A minibinder against an actinomycete N-acetyltransferase domain

A tryptophan stood out on one helix of the target, an N-acetyltransferase domain-containing protein from Actinomycetes. Near it ran a strand that led into a largely nonpolar loop. All structures and shifts in binding described here were computed, and none was checked by experiment.

Target sequence: MRTGDDRAIGQASLRTLALFAAQAQVSYWVVPAARGAHVAARATRALTDWAFRTVRLHRVFLLHSTANPASCRVALDCGFPAEGTLRGHMLHADGWHDMHVHARLSTDL

Starting binder sequence: MAREILERILDSLLKLAELYDEEDVEKVKEVREVVENAINYDRPLYVSMRIPLDPDNLLYFTFELSYNPYDYSDGSYYYYPLSSIRFRLSFFR

Predicted starting complex, target first:
């Protein structure tokens, strides 16, 4: 039996910061062959909207490397305002990266 | 109560199964009982299930819960906690 991850072209994922936390981190991936940030943005927006409306989380945030403008575009397209930069937050293959923080609150709508 | 978020998640899973995959309705009820039991008796638990959201299996919703009653983390989002809930939308072509 194949898993869905073996054939998926993309995924949006939301993880709570603790078992009962009303705050969660969202992340996504999409294969390079898939067109555009629009698929990732639509999935991210749908999952986030559901989390606010149905689960009633309070805050959802997203991190991306400052060197990755495509991820920044996805965050802005999903309605995630920028909040700041975490210096030297993540080690990538080419060294330490600063990470932008974007977030939506349940009260932003 | 601290468990309101979990209750709403489990209710939402039941509704998704009722709408999109009736064969999984009883599994969702069993997952609710297992999760509630683990929390009530401080028993570690990992559970994962997914629900197809379309008849062609091009979109899945996944629920994942990891519970460790000895996880004393303060909820820092810079780490992977031992207890968390994860939701995924996976899409295919």
């Amino acid at each position: 039996m194949r898993t869905g991850d073996d054939r998926a072209i993309g995924q949006a994922s939301l993880r709570t910061l603790a078992l009962f936390a009303a705050q969660a981190q969202v992340s996504y991936w999409v294969v390079p062959a898939a067109r555009g940030a629009h698929v990732a943005a639509r999935a991210t927006r749908a999952l986030t909207d559901w989390a606010f409306r149905t689960v009633r989380l309070h805050r959802v945030f997203l991190l991306h490397s400052t060197a990755n403008p495509a991820s920044c575009r996805v965050a802005l397209d999903c309605g995630f305002p920028a909040e700041g930069t975490l210096r030297g937050h993540m080690l990538h293959a080419d060294g330490w990266h600063d990470m932008h923080v974007h977030a939506r609150l349940s009260t932003d709508l | 109560m601290a468990r309101e978020i979990l209750e709403r998640i489990l209710d939402s899973l039941l509704k998704l199964a009722e709408l999109y995959d009736e064969e999984d309705v009883e599994k969702v009820k069993e997952v609710r009982e297992v999760v509630e039991n683990a929390i009530n008796y401080d028993r570690p638990l990992y559970v994962s299930m997914r629900i197809p959201l379309d008849p062609d299996n091009l979109l899945y919703f996944t629920f994942e819960l990891s519970y460790n009653p000895y996880d004393y983390s303060d909820g820092s989002y810079y780490y992977y906690p031992l207890s968390s809930i994860r939701f995924r939308l996976s899409f295919f072509r």

The 93-residue binder paired its third strand with the target strand spanning I9 to T16. Its first helix lay against the target's tryptophan, W50, and against target F20 and V55. Each variant was built on the reference, meaning the best design up to that point, and compared with it.

The first variant was I5T/Y78R/L89P. Binder I5 had touched target A22 and L57, and Y78 target L86 and H89, while L89 had paired backbones with target A12 and rested on L47. Affinity was estimated to be far lower than that of the reference, and no reliable pose emerged. Proline lacks the amide hydrogen used in strand pairing, making L89P a plausible but unisolated cause.

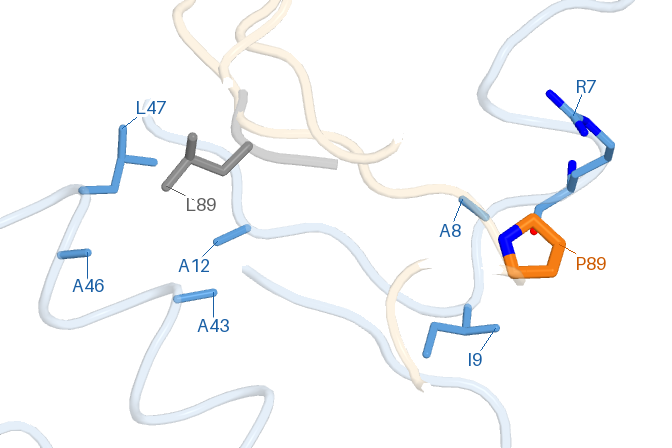
L89P laid onto the reference pose near target A12, A43 and L47, with the old side chain gray, the new one orange and target residues blue. The close-ups each come from a single predicted structure, whose polar contacts are dashed; the text goes by what most predictions agree on, which may be fewer bonds.

In Y79F/L89N/F91A, binder Y79 had grazed target R15, L89 had met target A12 and L47, and F91 had lain between the target strand and helical V39 and A43. With these changes in place, predicted binding fell steeply. The binder docked differently, with F79 on target L19, N89 on target I9 and A91 lacking a steady partner. Removing two nonpolar anchors together probably unseated the strand.

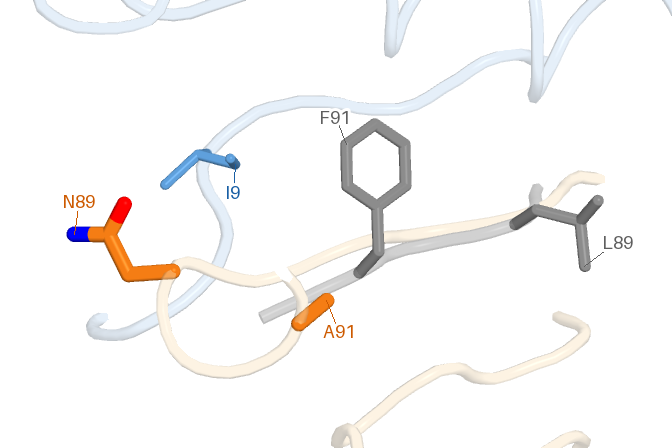
F91A and L89N near target I9, with the old binder laid onto the new pose.

Y77D/R86E/S90R altered binder Y77, which had touched target L17 and F61, R86, which had lain beside target R15, and S90, which had hydrogen-bonded to target Q11. It yielded a binder expected to grip far less firmly than the reference. The complex could not be placed with confidence, so no contacts explained the loss.

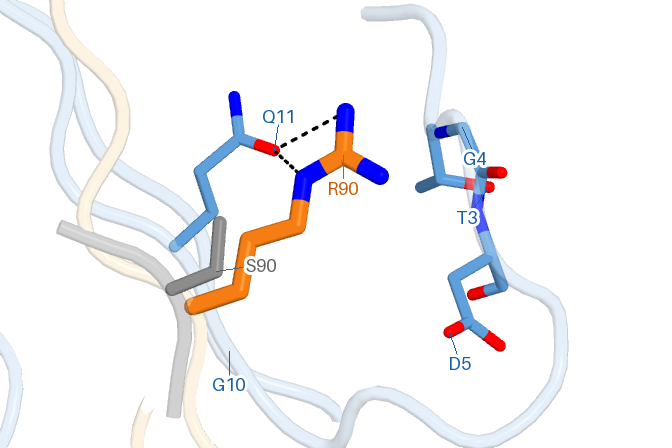
S90R with target T3, G4, D5, G10 and Q11.

F92M replaced a binder ring that had rested on target G4, R7 and A8. Affinity was estimated to be far below that of the reference. Methionine still reached R7 and A8, but the pose shifted, and binder R3 and L6 left target F20 while I39 left target L19. A rigid ring may have steadied this end of the binder better than a flexible chain.

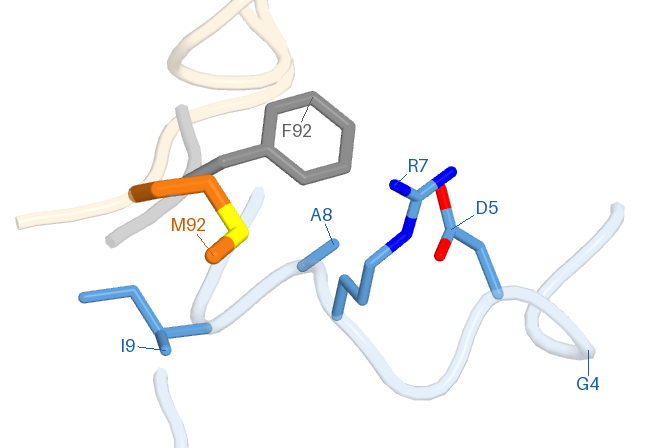
F92M beside target G4, R7 and A8.

In A2S/V28A/F92Y, binder A2 had brushed target F20, V28 had made no lasting target contact, and F92 had covered target G4, R7 and A8. With these changes, predicted binding rose, and the variant became the reference. Y92 stayed on R7 and A8, S2 and A28 added no contacts, and binder S12 lost its hydrogen bond to target W50. The contacts did not explain the gain, and no single change could be credited.

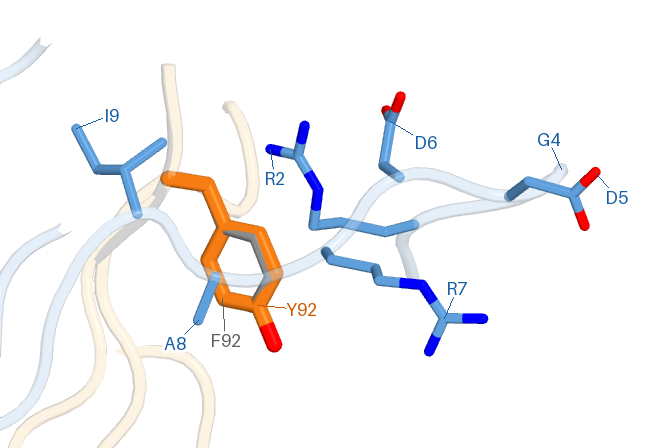
F92Y among target D5, R7 and A8.

L89F enlarged the binder leucine that had paired with target A12 and leaned on L47. The resulting binder was predicted to hold much less firmly than the reference. The ring kept both contacts and added target A46, but the pose moved and binder L65 lost target L19. The space beside the target helix was probably too tight for phenylalanine.

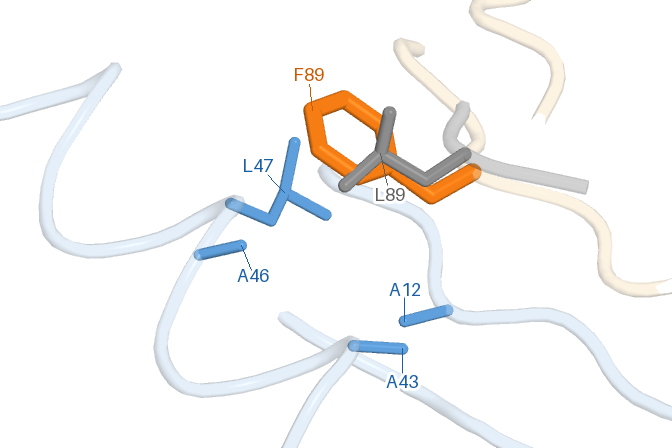
L89F with target A12, A43, A46 and L47.

L89Q put a polar side chain at the same position, by target A12 and L47. Estimated affinity was far lower than that of the reference. The backbone bond survived, but the L47 contact vanished, and in the shifted pose binder L6, I39 and L65 lost contacts with target L19 or F20. The site appeared to need both the size and the nonpolar character of leucine.

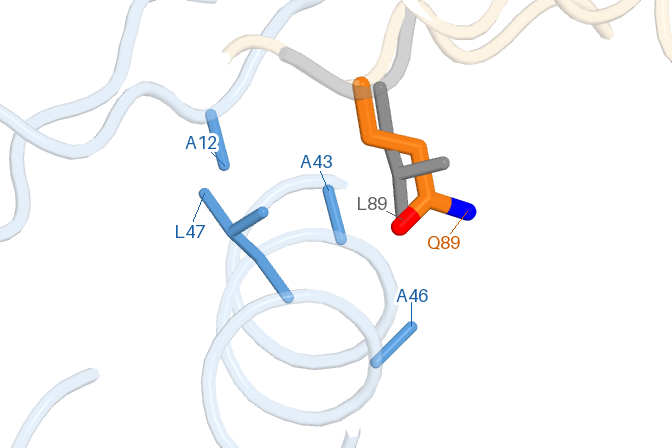
L89Q with target A12, A43, A46 and L47.

Y67P changed a tyrosine in the binder's second strand that had lain against target L19. With it in place, computed binding dropped sharply. No dependable pose was found. Proline may have distorted the binder's own sheet, besides removing a ring from the target loop.

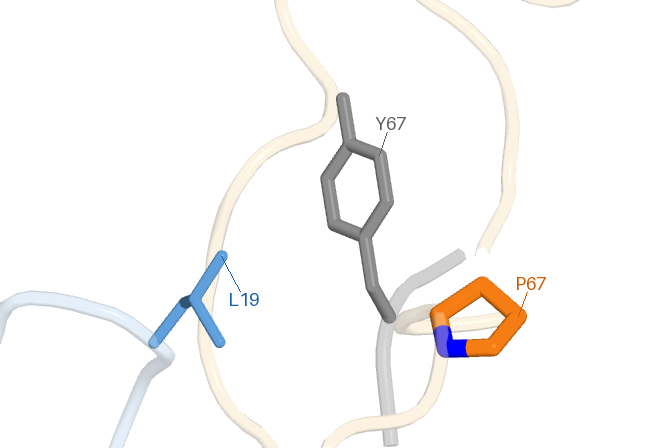
Y67P laid onto the reference pose beside target L19.

I5V trimmed a residue of the binder's first helix that had touched target A22. It gave a binder expected to grip about as firmly as the reference, and was not kept. Valine only skimmed target V55, while binder M1 gained target F20. The A22 contact seemed dispensable, or was perhaps offset by the new one.

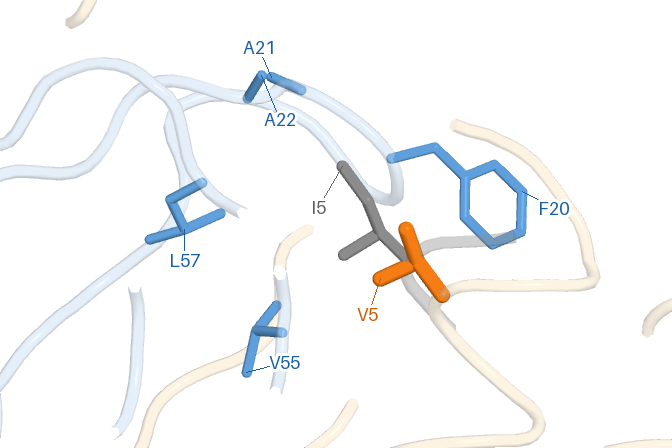
I5V near target F20, A22, V55 and L57.

F87T replaced a binder residue that had paired backbones with target L14 and set its ring against L14 and W50. Affinity was estimated to be higher than that of the reference, and the change was carried forward. Threonine retained the pairing and the W50 contact. Binder I9 now also touched W50, S12 regained its hydrogen bond there, and I5 reached target V55. The smaller side chain probably let the first helix settle around the tryptophan, and its branched shape suited a strand.

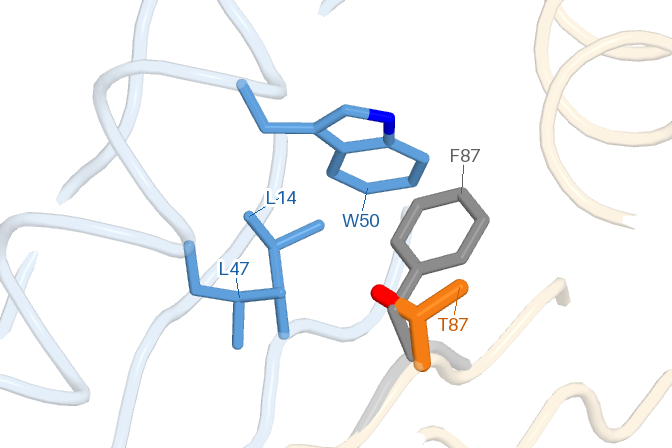
F87T with target L14, L47 and W50.

In I5F/Y67F/S84V, binder I5 had nestled among target A22, V55 and L57, Y67 had touched target L19, and S84 target R15. With these changes, predicted binding fell a long way, and no trustworthy pose remained. A ring at position 5 might have crowded the target, but the other changes could not be excluded.

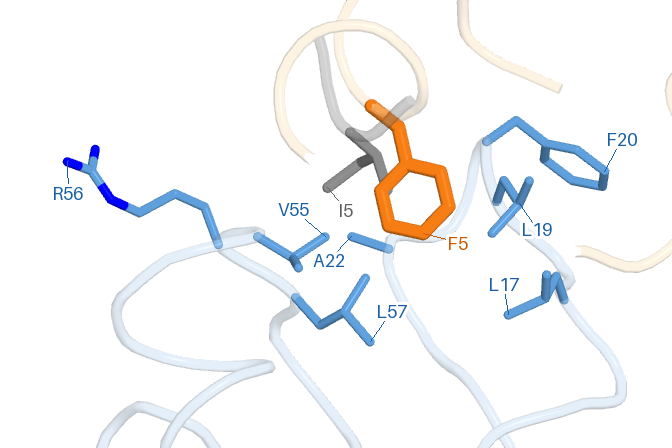
I5F among target F20, A22, V55 and L57.

G75D/L82R/R86E changed binder G75, which had grazed target L17 and A18, L82, which had no steady partner, and R86, which had faced the like charge of target R15. The modelled grip was about as firm as that of the reference, which stayed in place. E86 formed a salt bridge with R15 and a hydrogen bond to target S13, whereas D75 and R82 made no stable contact. Binder Y80 and P81 lost target R15 and L17, possibly cancelling the benefit of matched charges.

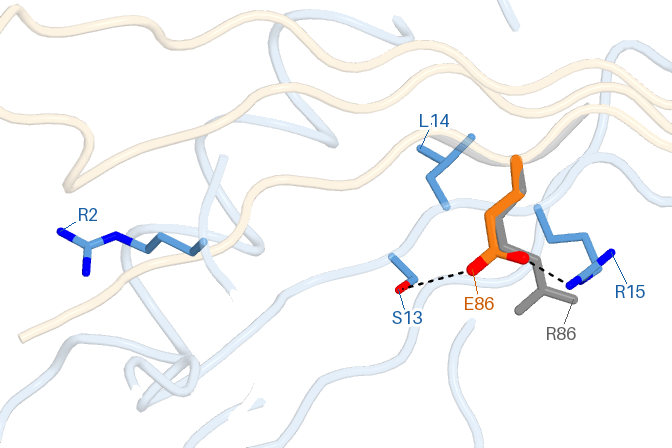
R86E with target R2, S13, L14 and R15.

In S83V/R86E/S90R, binder S83 had brushed target A18 and L19, R86 had adjoined target R15, and S90 had bonded to target Q11. Affinity was estimated to be far below that of the reference. In a shifted pose, V83 skimmed the target strand, E86 lay on Q11 and R90 formed a salt bridge with target D6. The first helix lost contacts with target F20 and V55, suggesting that the new arrangement cost valuable nonpolar packing.

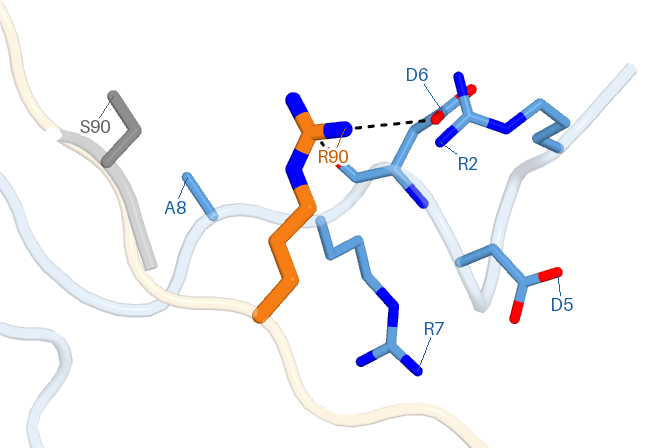
S90R near target R2, D5 and D6, with the old binder laid onto the new pose.

S90R alone replaced the binder serine bonded to target Q11. With it in place, predicted binding stayed level, and the reference was retained. Arginine kept that hydrogen bond, touched target A8 and formed a salt bridge with target D5, perhaps too exposed to add much. S90R by itself therefore did not account for the predicted losses in the two variants that combined it with R86E and a third change.

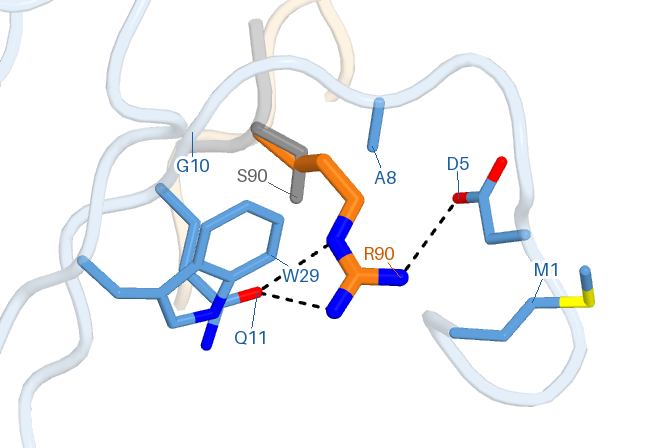
S90R with target D5, A8 and Q11.

P81I exchanged a binder loop proline that had rested on target L17. It yielded a binder predicted to grip less firmly than the reference. Isoleucine found no steady partner, and neighbouring Y80 lost target R15. Proline had probably held the loop in a shape that presented both residues.

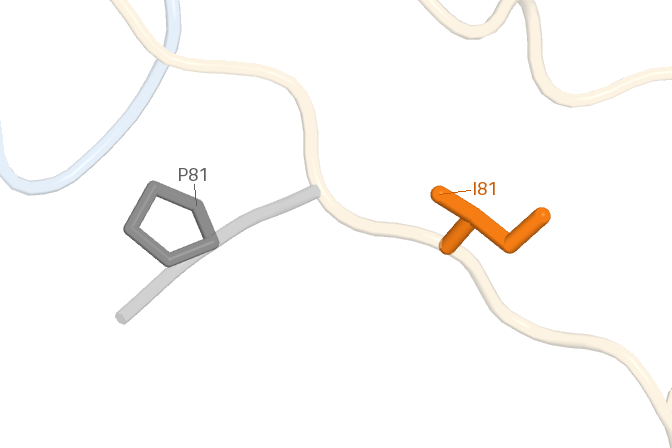
P81I with the old binder laid onto the new pose and no target residue near enough to draw.

In I5Y/L6D/Y78L, binder I5 had contacted target A22, V55 and L57, L6 had lain on target F20, and Y78 had just reached target L17. Estimated affinity was far lower than that of the reference, with no well-defined pose. Bulk at position 5 and a charge beside F20 were both plausible causes, though neither was tested alone.

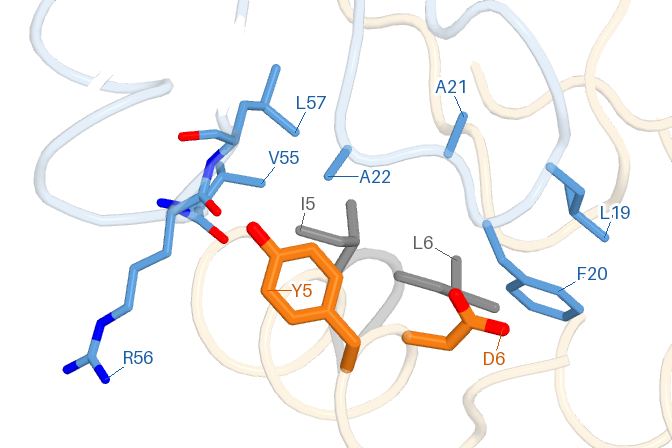
I5Y and L6D laid onto the reference pose near target F20, A22, V55 and L57.

S73Y enlarged a binder loop residue that had no regular target contact. Computed binding stayed level, and the change was not kept. Tyrosine reached target L17 and A18, while binder Y77 met target F61 and binder Y78 met target L86. These added contacts at the rim apparently contributed little.

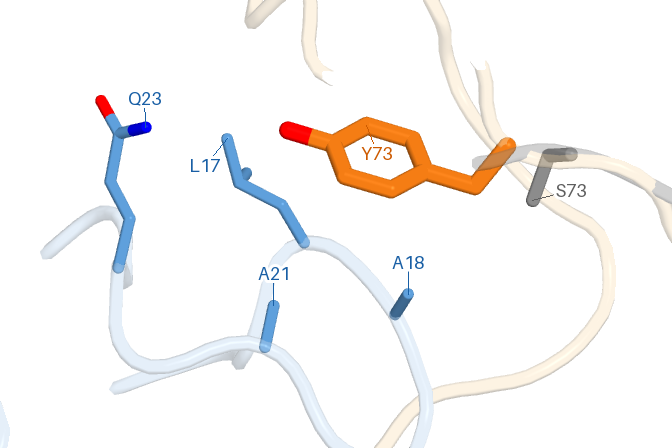
S73Y near target L17, A18, A21 and Q23.

R93N changed the binder's terminal arginine, which had lightly touched target I9. The binder was expected to grip about as firmly as the reference and did not replace it. Asparagine sat more fully against I9, but a contact at a presumably mobile chain end seemed to matter little.

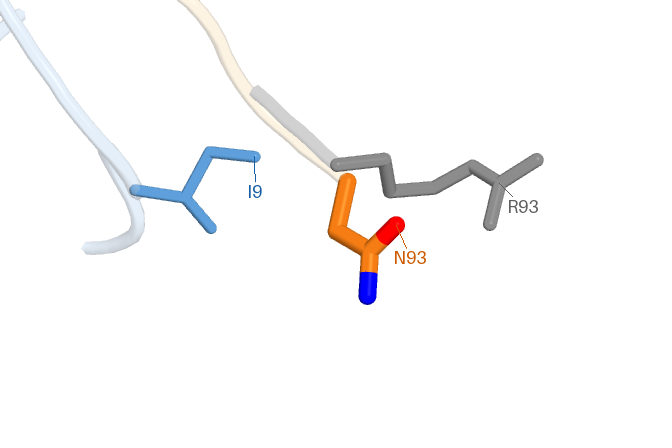
R93N beside target I9.

The best design overall carried A2S/V28A/F87T/F92Y. It was predicted to bind far better than the starting design, with a confidently modelled interface.

Final binder sequence: MSREILERILDSLLKLAELYDEEDVEKAKEVREVVENAINYDRPLYVSMRIPLDPDNLLYFTFELSYNPYDYSDGSYYYYPLSSIRTRLSFYR

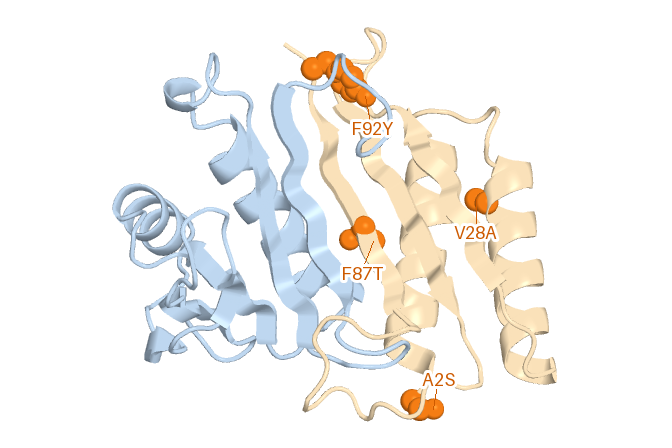
The final complex, with the target pale blue, the binder pale orange and side chains that differ from the start as orange spheres.

The predictions favored a binder strand paired with the target through positions 85, 87, 89 and 91. Leucine suited position 89, against target A43 and L47, and F91 supplied a ring for target V39 and A43, although its role was never isolated. Threonine was preferred to phenylalanine at 87, with binder I9 and S12 joining it around target W50. The models also favored an aromatic residue at 92, proline at 81, isoleucine or valine at 5, and nonpolar cover for target L19 and F20 from binder L6, I39, L65 and Y67.

Extra salt bridges and rim contacts brought no clear predicted gain. The predictions argued against proline in the binder's strands, a bulkier or polar residue at 89 and methionine at 92, and, less certainly, against a ring at 5, a charge at 6 or the pairing of R86E with S90R.